# Shaping a minibinder against a ribonuclease P protein

The target is the protein component of ribonuclease P, the tRNA-processing enzyme, from Flavobacteriaceae. Its binding site spans a helix, neighboring strands and loops, with a hydrophobic patch bordered by mostly basic residues.

Target sequence: MNKLKGKENIASLFESGKRLSEYPLRLYYKKADELAFGVSVGKRRFPLAVDRNKIKRLLRVGVKKHLSKPLENYECHHFHIMVMFIGNATPKMSELDVVFKTLAIELKKLLI

Starting 70-residue minibinder: QSKYDIEAEREFNGILYSLLRDKKTGKYVIEEDENGKKTQFSVAEDKDDAWIIMFEYLVEKGWEKYLEQQ

Co-folded model of the target and the binder:
Amino acid sequence: MNKLKGKENIASLFESGKRLSEYPLRLYYKKADELAFGVSVGKRRFPLAVDRNKIKRLLRVGVKKHLSKPLENYECHHFHIMVMFIGNATPKMSELDVVFKTLAIELKKLLI
Amino acid sequence: QSKYDIEAEREFNGILYSLLRDKKTGKYVIEEDENGKKTQFSVAEDKDDAWIIMFEYLVEKGWEKYLEQQ
């Protein structure tokens, strides 16, 4: 799984990227020359780093399982993607799996 | 001369938000400047994480709503 890197790529994604929302996730995406992923968790809702790091780990598992692995074979349809957690409580992985599956369906529509 | 390199600046709703990198430590700081009243907090040592955290913070402060109004 390629990690989203570079200040211009990150800024561009938040400023002009398209959005998909499926609570408790918000996904920012923009067409790019590579498939790369980032994850984020707001410090305001989760002031403790241990909680943010736990949520980030769960997001990375979901991204790898539901987004990165299924999309890696579509080389002609590359995206920069940021997955932001916007929920108010630490999620369960089972909850995230359902939400990621919905987001993956929406992203696949963009490939066709 | 200056303690920080300025990595990014974004201004909206009367506050200037800056992402700063301490030249000596390499640590990243977000600064809010509201009419000269400055508040800072540390966010990361990694550059890409710092840029992500900057935009996470701007979004929490209303950045998306501001962009929609422009």
């Amino acid at each position: 799984m390629n990690k989203l890197k570079g200040k211009e790529n990150i800024a561009s994604l938040f400023e002009s990227g398209k959005r998909l929302s499926e609570y408790p996730l918000r996904l920012y995406y923009k067409k790019a020359d590579e498939l790369a992923f980032g994850v984020s968790v707001g410090k305001r809702r989760f002031p403790l780093a241990v909680d943010r790091n736990k949520i980030k780990r769960l997001l990375r598992v979901g991204v790898k399982k539901h987004l990165s692995k299924p999309l890696e074979n579509y080389e002609c349809h590359h995206f920069h993607i940021m997955v932001m957690f916007i929920g108010n409580a630490t999620p369960k992985m089972s909850e995230l799996d359902v939400v990621f599956k919905t987001l993956a369906i929406e992203l696949k529509k963009l490939l066709i | 001369q200056s303690k920080y390199d300025i990595e990014a600046e974004r201004e909206f709703n009367g506050i200037l938000y800056s992402l700063l990198r301490d030249k000596k430590t390499g640590k990243y700081v977000i600064e809010e400047d509201e009419n000269g009243k400055k508040t800072q907090f540390s966010v990361a040592e990694d550059k890409d994480d710092a840029w992500i955290i900057m935009f996470e913070y701007l979004v929490e402060k209303g950045w998306e709503k501001y962009l929609e109004q422009q």

Nothing here is measured in the lab: both structures and binding effects are computed predictions. Each design is built on and compared with the current lead, initially the starting sequence. Substitutions always refer to the binder.

## The binder's first helix and its neighbors

For K61Y, predicted binding to the target is far lower. The binder's K61, on its first helix, sits near target R44, so removing a like charge might seem helpful. Yet the variant cannot be placed reliably on the target, and the original contacts do not explain why.

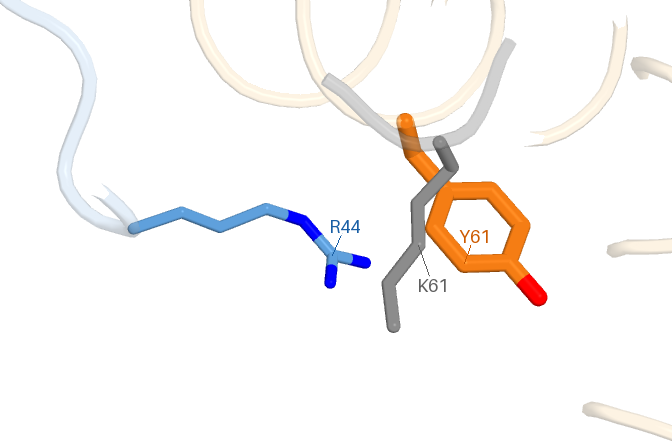
K61Y beside target R44, with the old side chain gray, the new one orange and target residues blue. Here and below, any dashes link polar atoms that lie close in one sampled model; a bond that most other predictions lack is treated as absent in the text.

In this model, R10S+D46L+I52K+E64D is predicted to leave the binder much worse at binding. No dependable complex emerges. Plausibly, I52K forces a charge against the target's hydrophobic I10 and M82, while R10S gives up a salt bridge to target E15, but the effects cannot be separated.

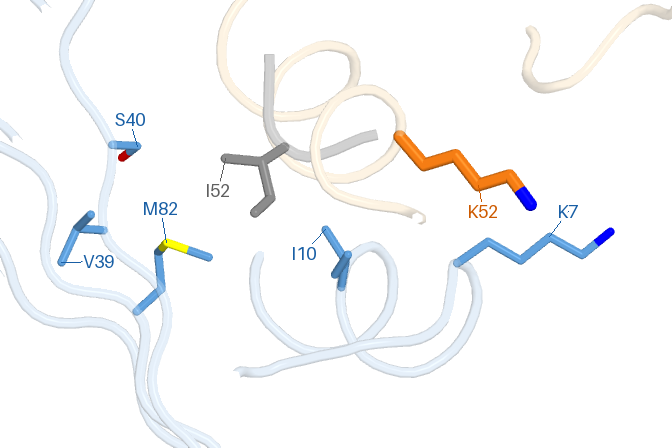
I52K laid onto the earlier design's pose, among target K7, I10, V39, S40 and M82.

The S42V+F55Y variant is expected to bind on par with the current lead, which stays. Binder position 42, on a strand, only grazes target K43 either way. On the first helix, Y55 keeps phenylalanine's contacts with target A11, F14 and E15 and adds a hydrogen bond to E15, without an evident net benefit.

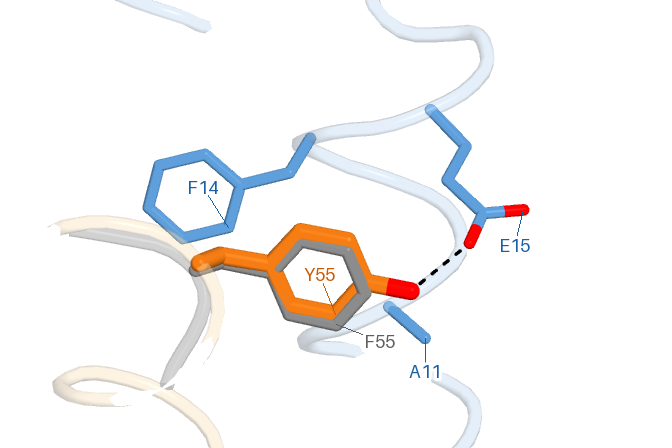
F55Y against target A11, F14 and E15.

Relative to the current lead, K47E+F55Y makes the predicted interaction stronger. The binder's K47, also on the first helix, has no stable partner, whereas glutamate there forms a salt bridge with target K7. Y55 again hydrogen-bonds to target E15. The new charge pairing makes chemical sense, though neither substitution is tested alone. Both carry forward.

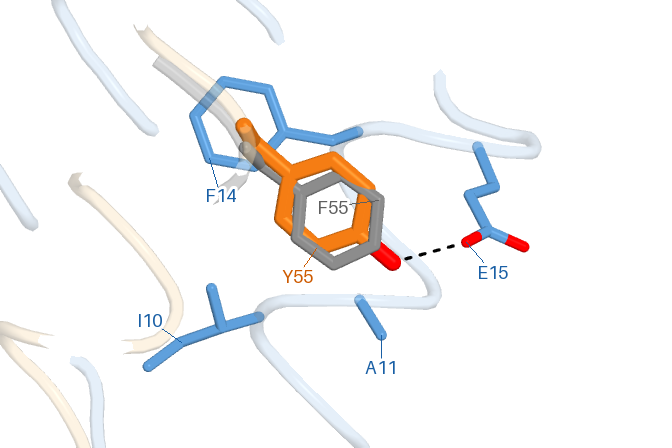
F55Y with target I10, A11, F14 and E15.

If Y55F+Y57W is introduced, binding is expected to stay about the same, so the current lead is kept. Restoring F55 removes the hydrogen bond to target E15 but preserves the ring's packing, suggesting the hydroxyl is dispensable. Further along the helix, the larger ring at binder position 57 trades target K43 for R44.

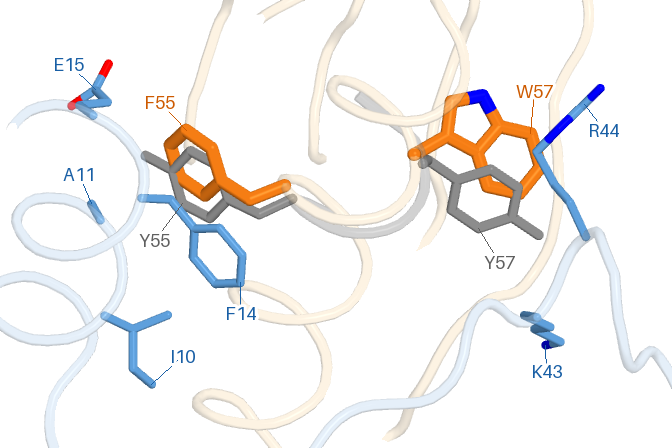
Y55F+Y57W with target I10, A11, F14, E15, K43 and R44.

The binder is altered by Y55N+E56Y, and its modelled grip loosens sharply. The small, polar N55 touches only target F14, giving up A11 and E15. Binder Y56 reaches target M84 and swaps a backbone hydrogen bond with V41 for one with F85. The salt bridge from binder E47 to target K7 also disappears. Either substitution could be responsible.

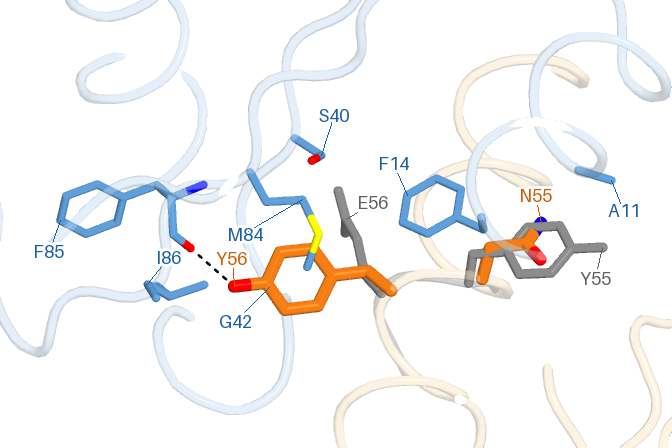
Y55N+E56Y among target A11, F14, S40, G42, M84, F85 and I86.

For I52F, computed binding is far lower. The binder's I52 nestles against target I10 and M82, and with phenylalanine no convincing bound arrangement is found. Both side chains are hydrophobic, so the likely problem is the ring's size and shape.

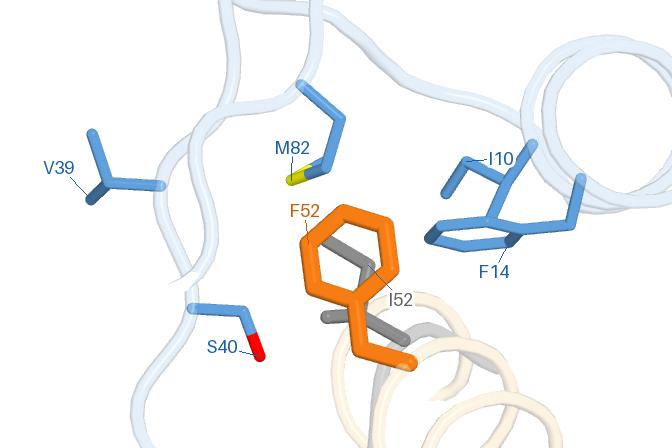
I52F near target I10, F14, V39, S40 and M82.

## Around the target's E15 and R19

In this model, W63Y is predicted to make the binder much better at binding. Tryptophan on the binder's second helix rests against target E15, and tyrosine keeps that contact while adding a hydrogen bond. Its hydroxyl probably meets the glutamate in a way the indole cannot. This design becomes the current lead.

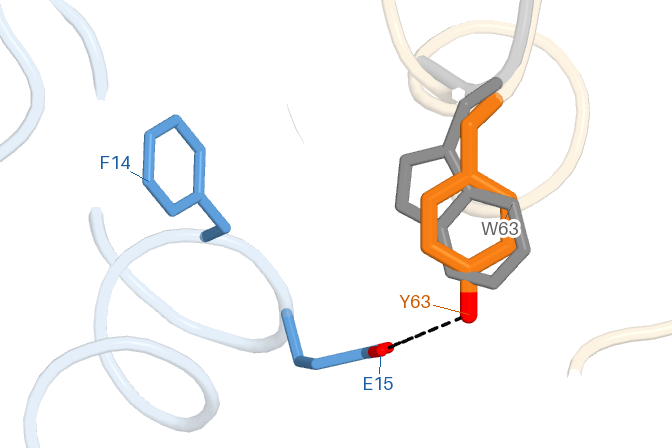
W63Y beside target F14 and E15.

The Y55L+E68Q variant is expected to show much weaker binding than the current lead. L55 contacts target I10, A11 and F14 but no longer reaches E15. On the second helix, neutral Q68 loses the salt bridge to target R19. Binder D48 also lets go of the target's G6 backbone, so the cost may be spread across the interface.

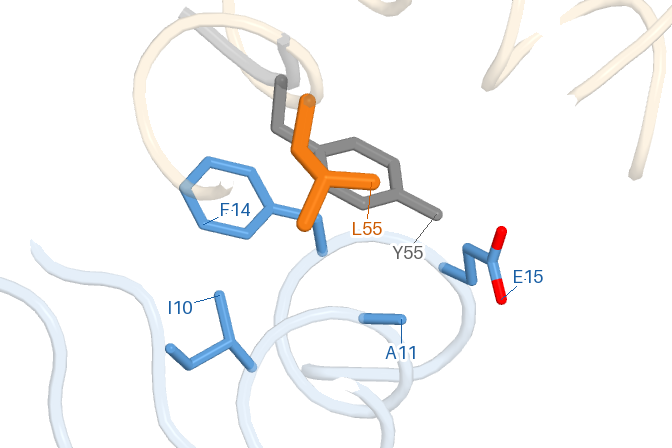
Y55L against target I10, A11, F14 and E15.

Relative to the current lead, E64D makes the predicted interaction neither stronger nor weaker, and it is not adopted here. The shorter acid on the second helix still forms salt bridges with target R19 and R26 and a hydrogen bond with Y28. Either length apparently brings the carboxylate within reach.

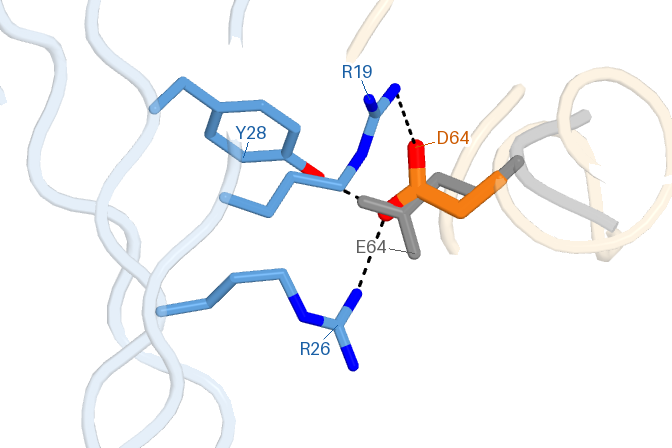
E64D facing target R19, R26 and Y28.

## Across the helical face

If R10K+D48N+E56R+E64W is introduced, binding is expected to weaken greatly. K10 retains the salt bridge to target E15, N48 still bonds to the target's G6 backbone, and R56 finds hydrogen bonds to target S40 and F85. W64, however, loses the salt bridges to target R19 and R26. Stripping acids from a binder facing such a basic surface is a plausible cause.

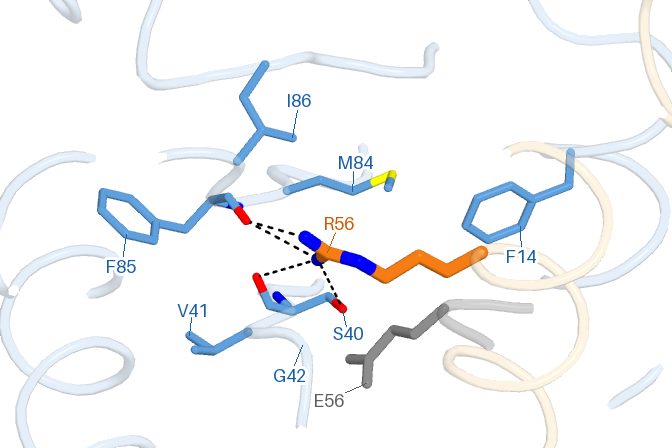
E56R among target F14, S40, V41, G42, M84, F85 and I86.

With W51D+E60Y, the binder's predicted hold becomes much looser. On the first helix, a small acid replaces the broad ring lying against target K7 and A11, and it touches K7 and I10 instead. Y60 leans on target R44, as the glutamate does. The binder shifts and its D48 loses its hydrogen bond to target G6, perhaps because the tryptophan helps seat the helix.

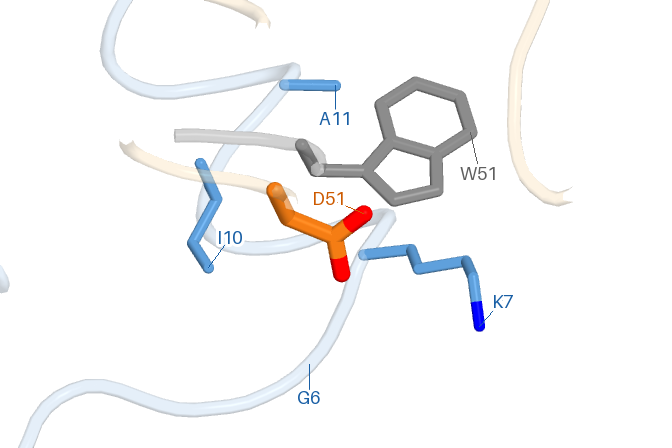
W51D near target G6, K7, I10 and A11.

For R10K+Y55W+E64K+E68R, modelled binding is far lower. W55 still covers target A11, F14 and E15, but without the hydrogen bond, and K10 loses target E15 as the binder moves. Reversing the charges at binder positions 64 and 68 removes their salt bridges and probably repels target R19 and R26.

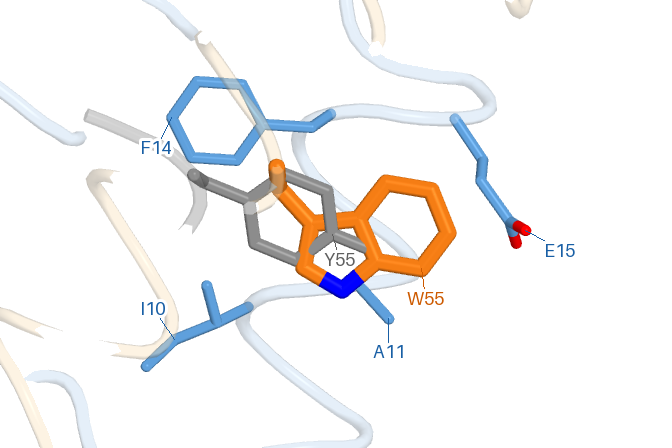
Y55W against target I10, A11, F14 and E15.

In this model, I52Y is predicted to leave the binder a much poorer partner. Tyrosine still touches target I10 and M82 and even bonds to the L4 backbone. But binder D48 loses its hydrogen bond to target G6, and binder W51 slips off target A11. As with phenylalanine, a ring seems too bulky here.

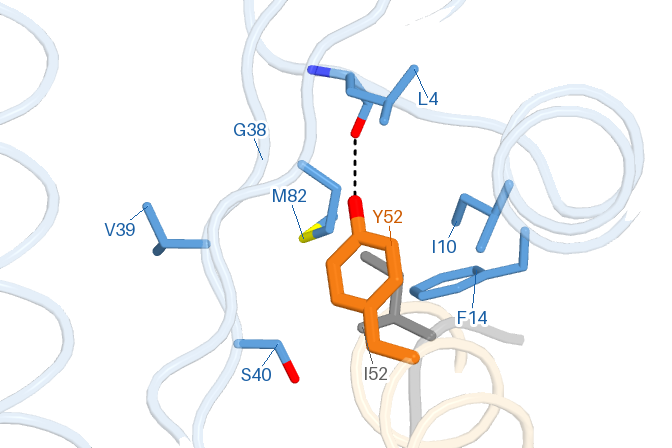
I52Y among target L4, I10, F14, G38, V39, S40 and M82.

## The binder's strands and second helix

The A8K+L16K+A44S+E64D variant is predicted to show stronger binding than the current lead, and all four substitutions carry forward. The three strand positions make no lasting target contact before or after, while D64 keeps target R19, R26 and Y28. Binder E47 gains packing against target K7, but binder E68 loses its salt bridge to target R19. E64D alone makes little predicted difference, and these contacts do not clearly explain the gain.

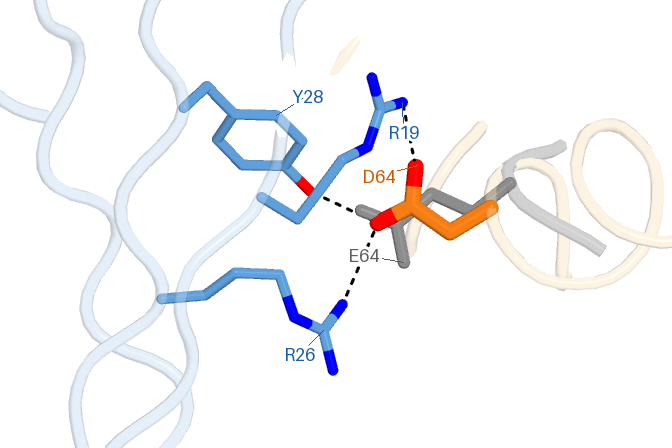
E64D with target R19, R26 and Y28.

Relative to the current lead, S42R leaves the predicted interaction about as strong, and it is not kept. Like serine and valine, arginine at this strand position only brushes target K43, which suggests the position is peripheral.

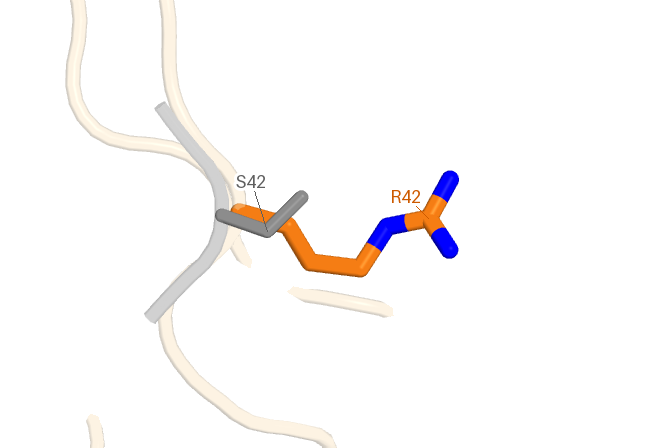
S42R, with no target residue close enough to be drawn.

## The whole interface

The best design combines A8K+L16K+A44S+K47E+F55Y+W63Y+E64D. It has a confidently modelled interface and is predicted to bind far better than the start.

Final sequence: QSKYDIEKEREFNGIKYSLLRDKKTGKYVIEEDENGKKTQFSVSEDEDDAWIIMYEYLVEKGYDKYLEQQ

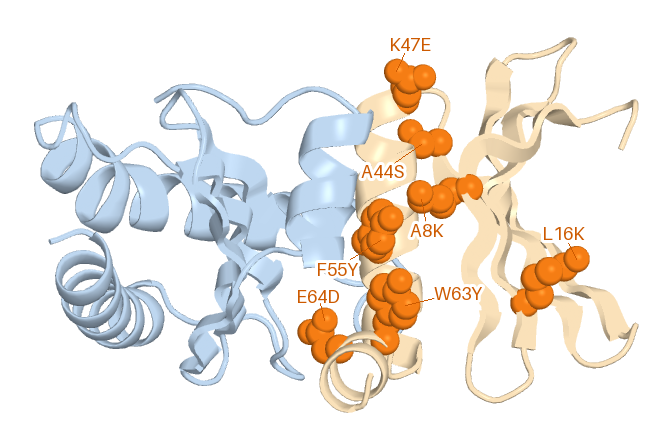
The final complex, with the target pale blue, the binder pale orange and side chains that differ from the start as orange spheres.

The predictions favor a closely fitted hydrophobic center: binder I52 against target I10 and M82, W51 over target K7 and A11, and phenylalanine or tyrosine at 55 against target F14. Binder R10, Y55, Y63 and L67 surround target E15, with tyrosine at 63 giving the clearest single predicted gain.

Around that center, the favored designs offer acids. Binder E47 pairs with target K7, E60 with target R44, and either aspartate or glutamate at 64 with target R19 and R26, while D48 and E56 hydrogen-bond to the target's backbone.

The predictions argue against aromatic rings at binder position 52 and tyrosine at 61. With less certainty, because these substitutions come in groups, they also disfavor a charge at 52, losing the rings at 51 or 55, and replacing the acids that face the target's basic rim.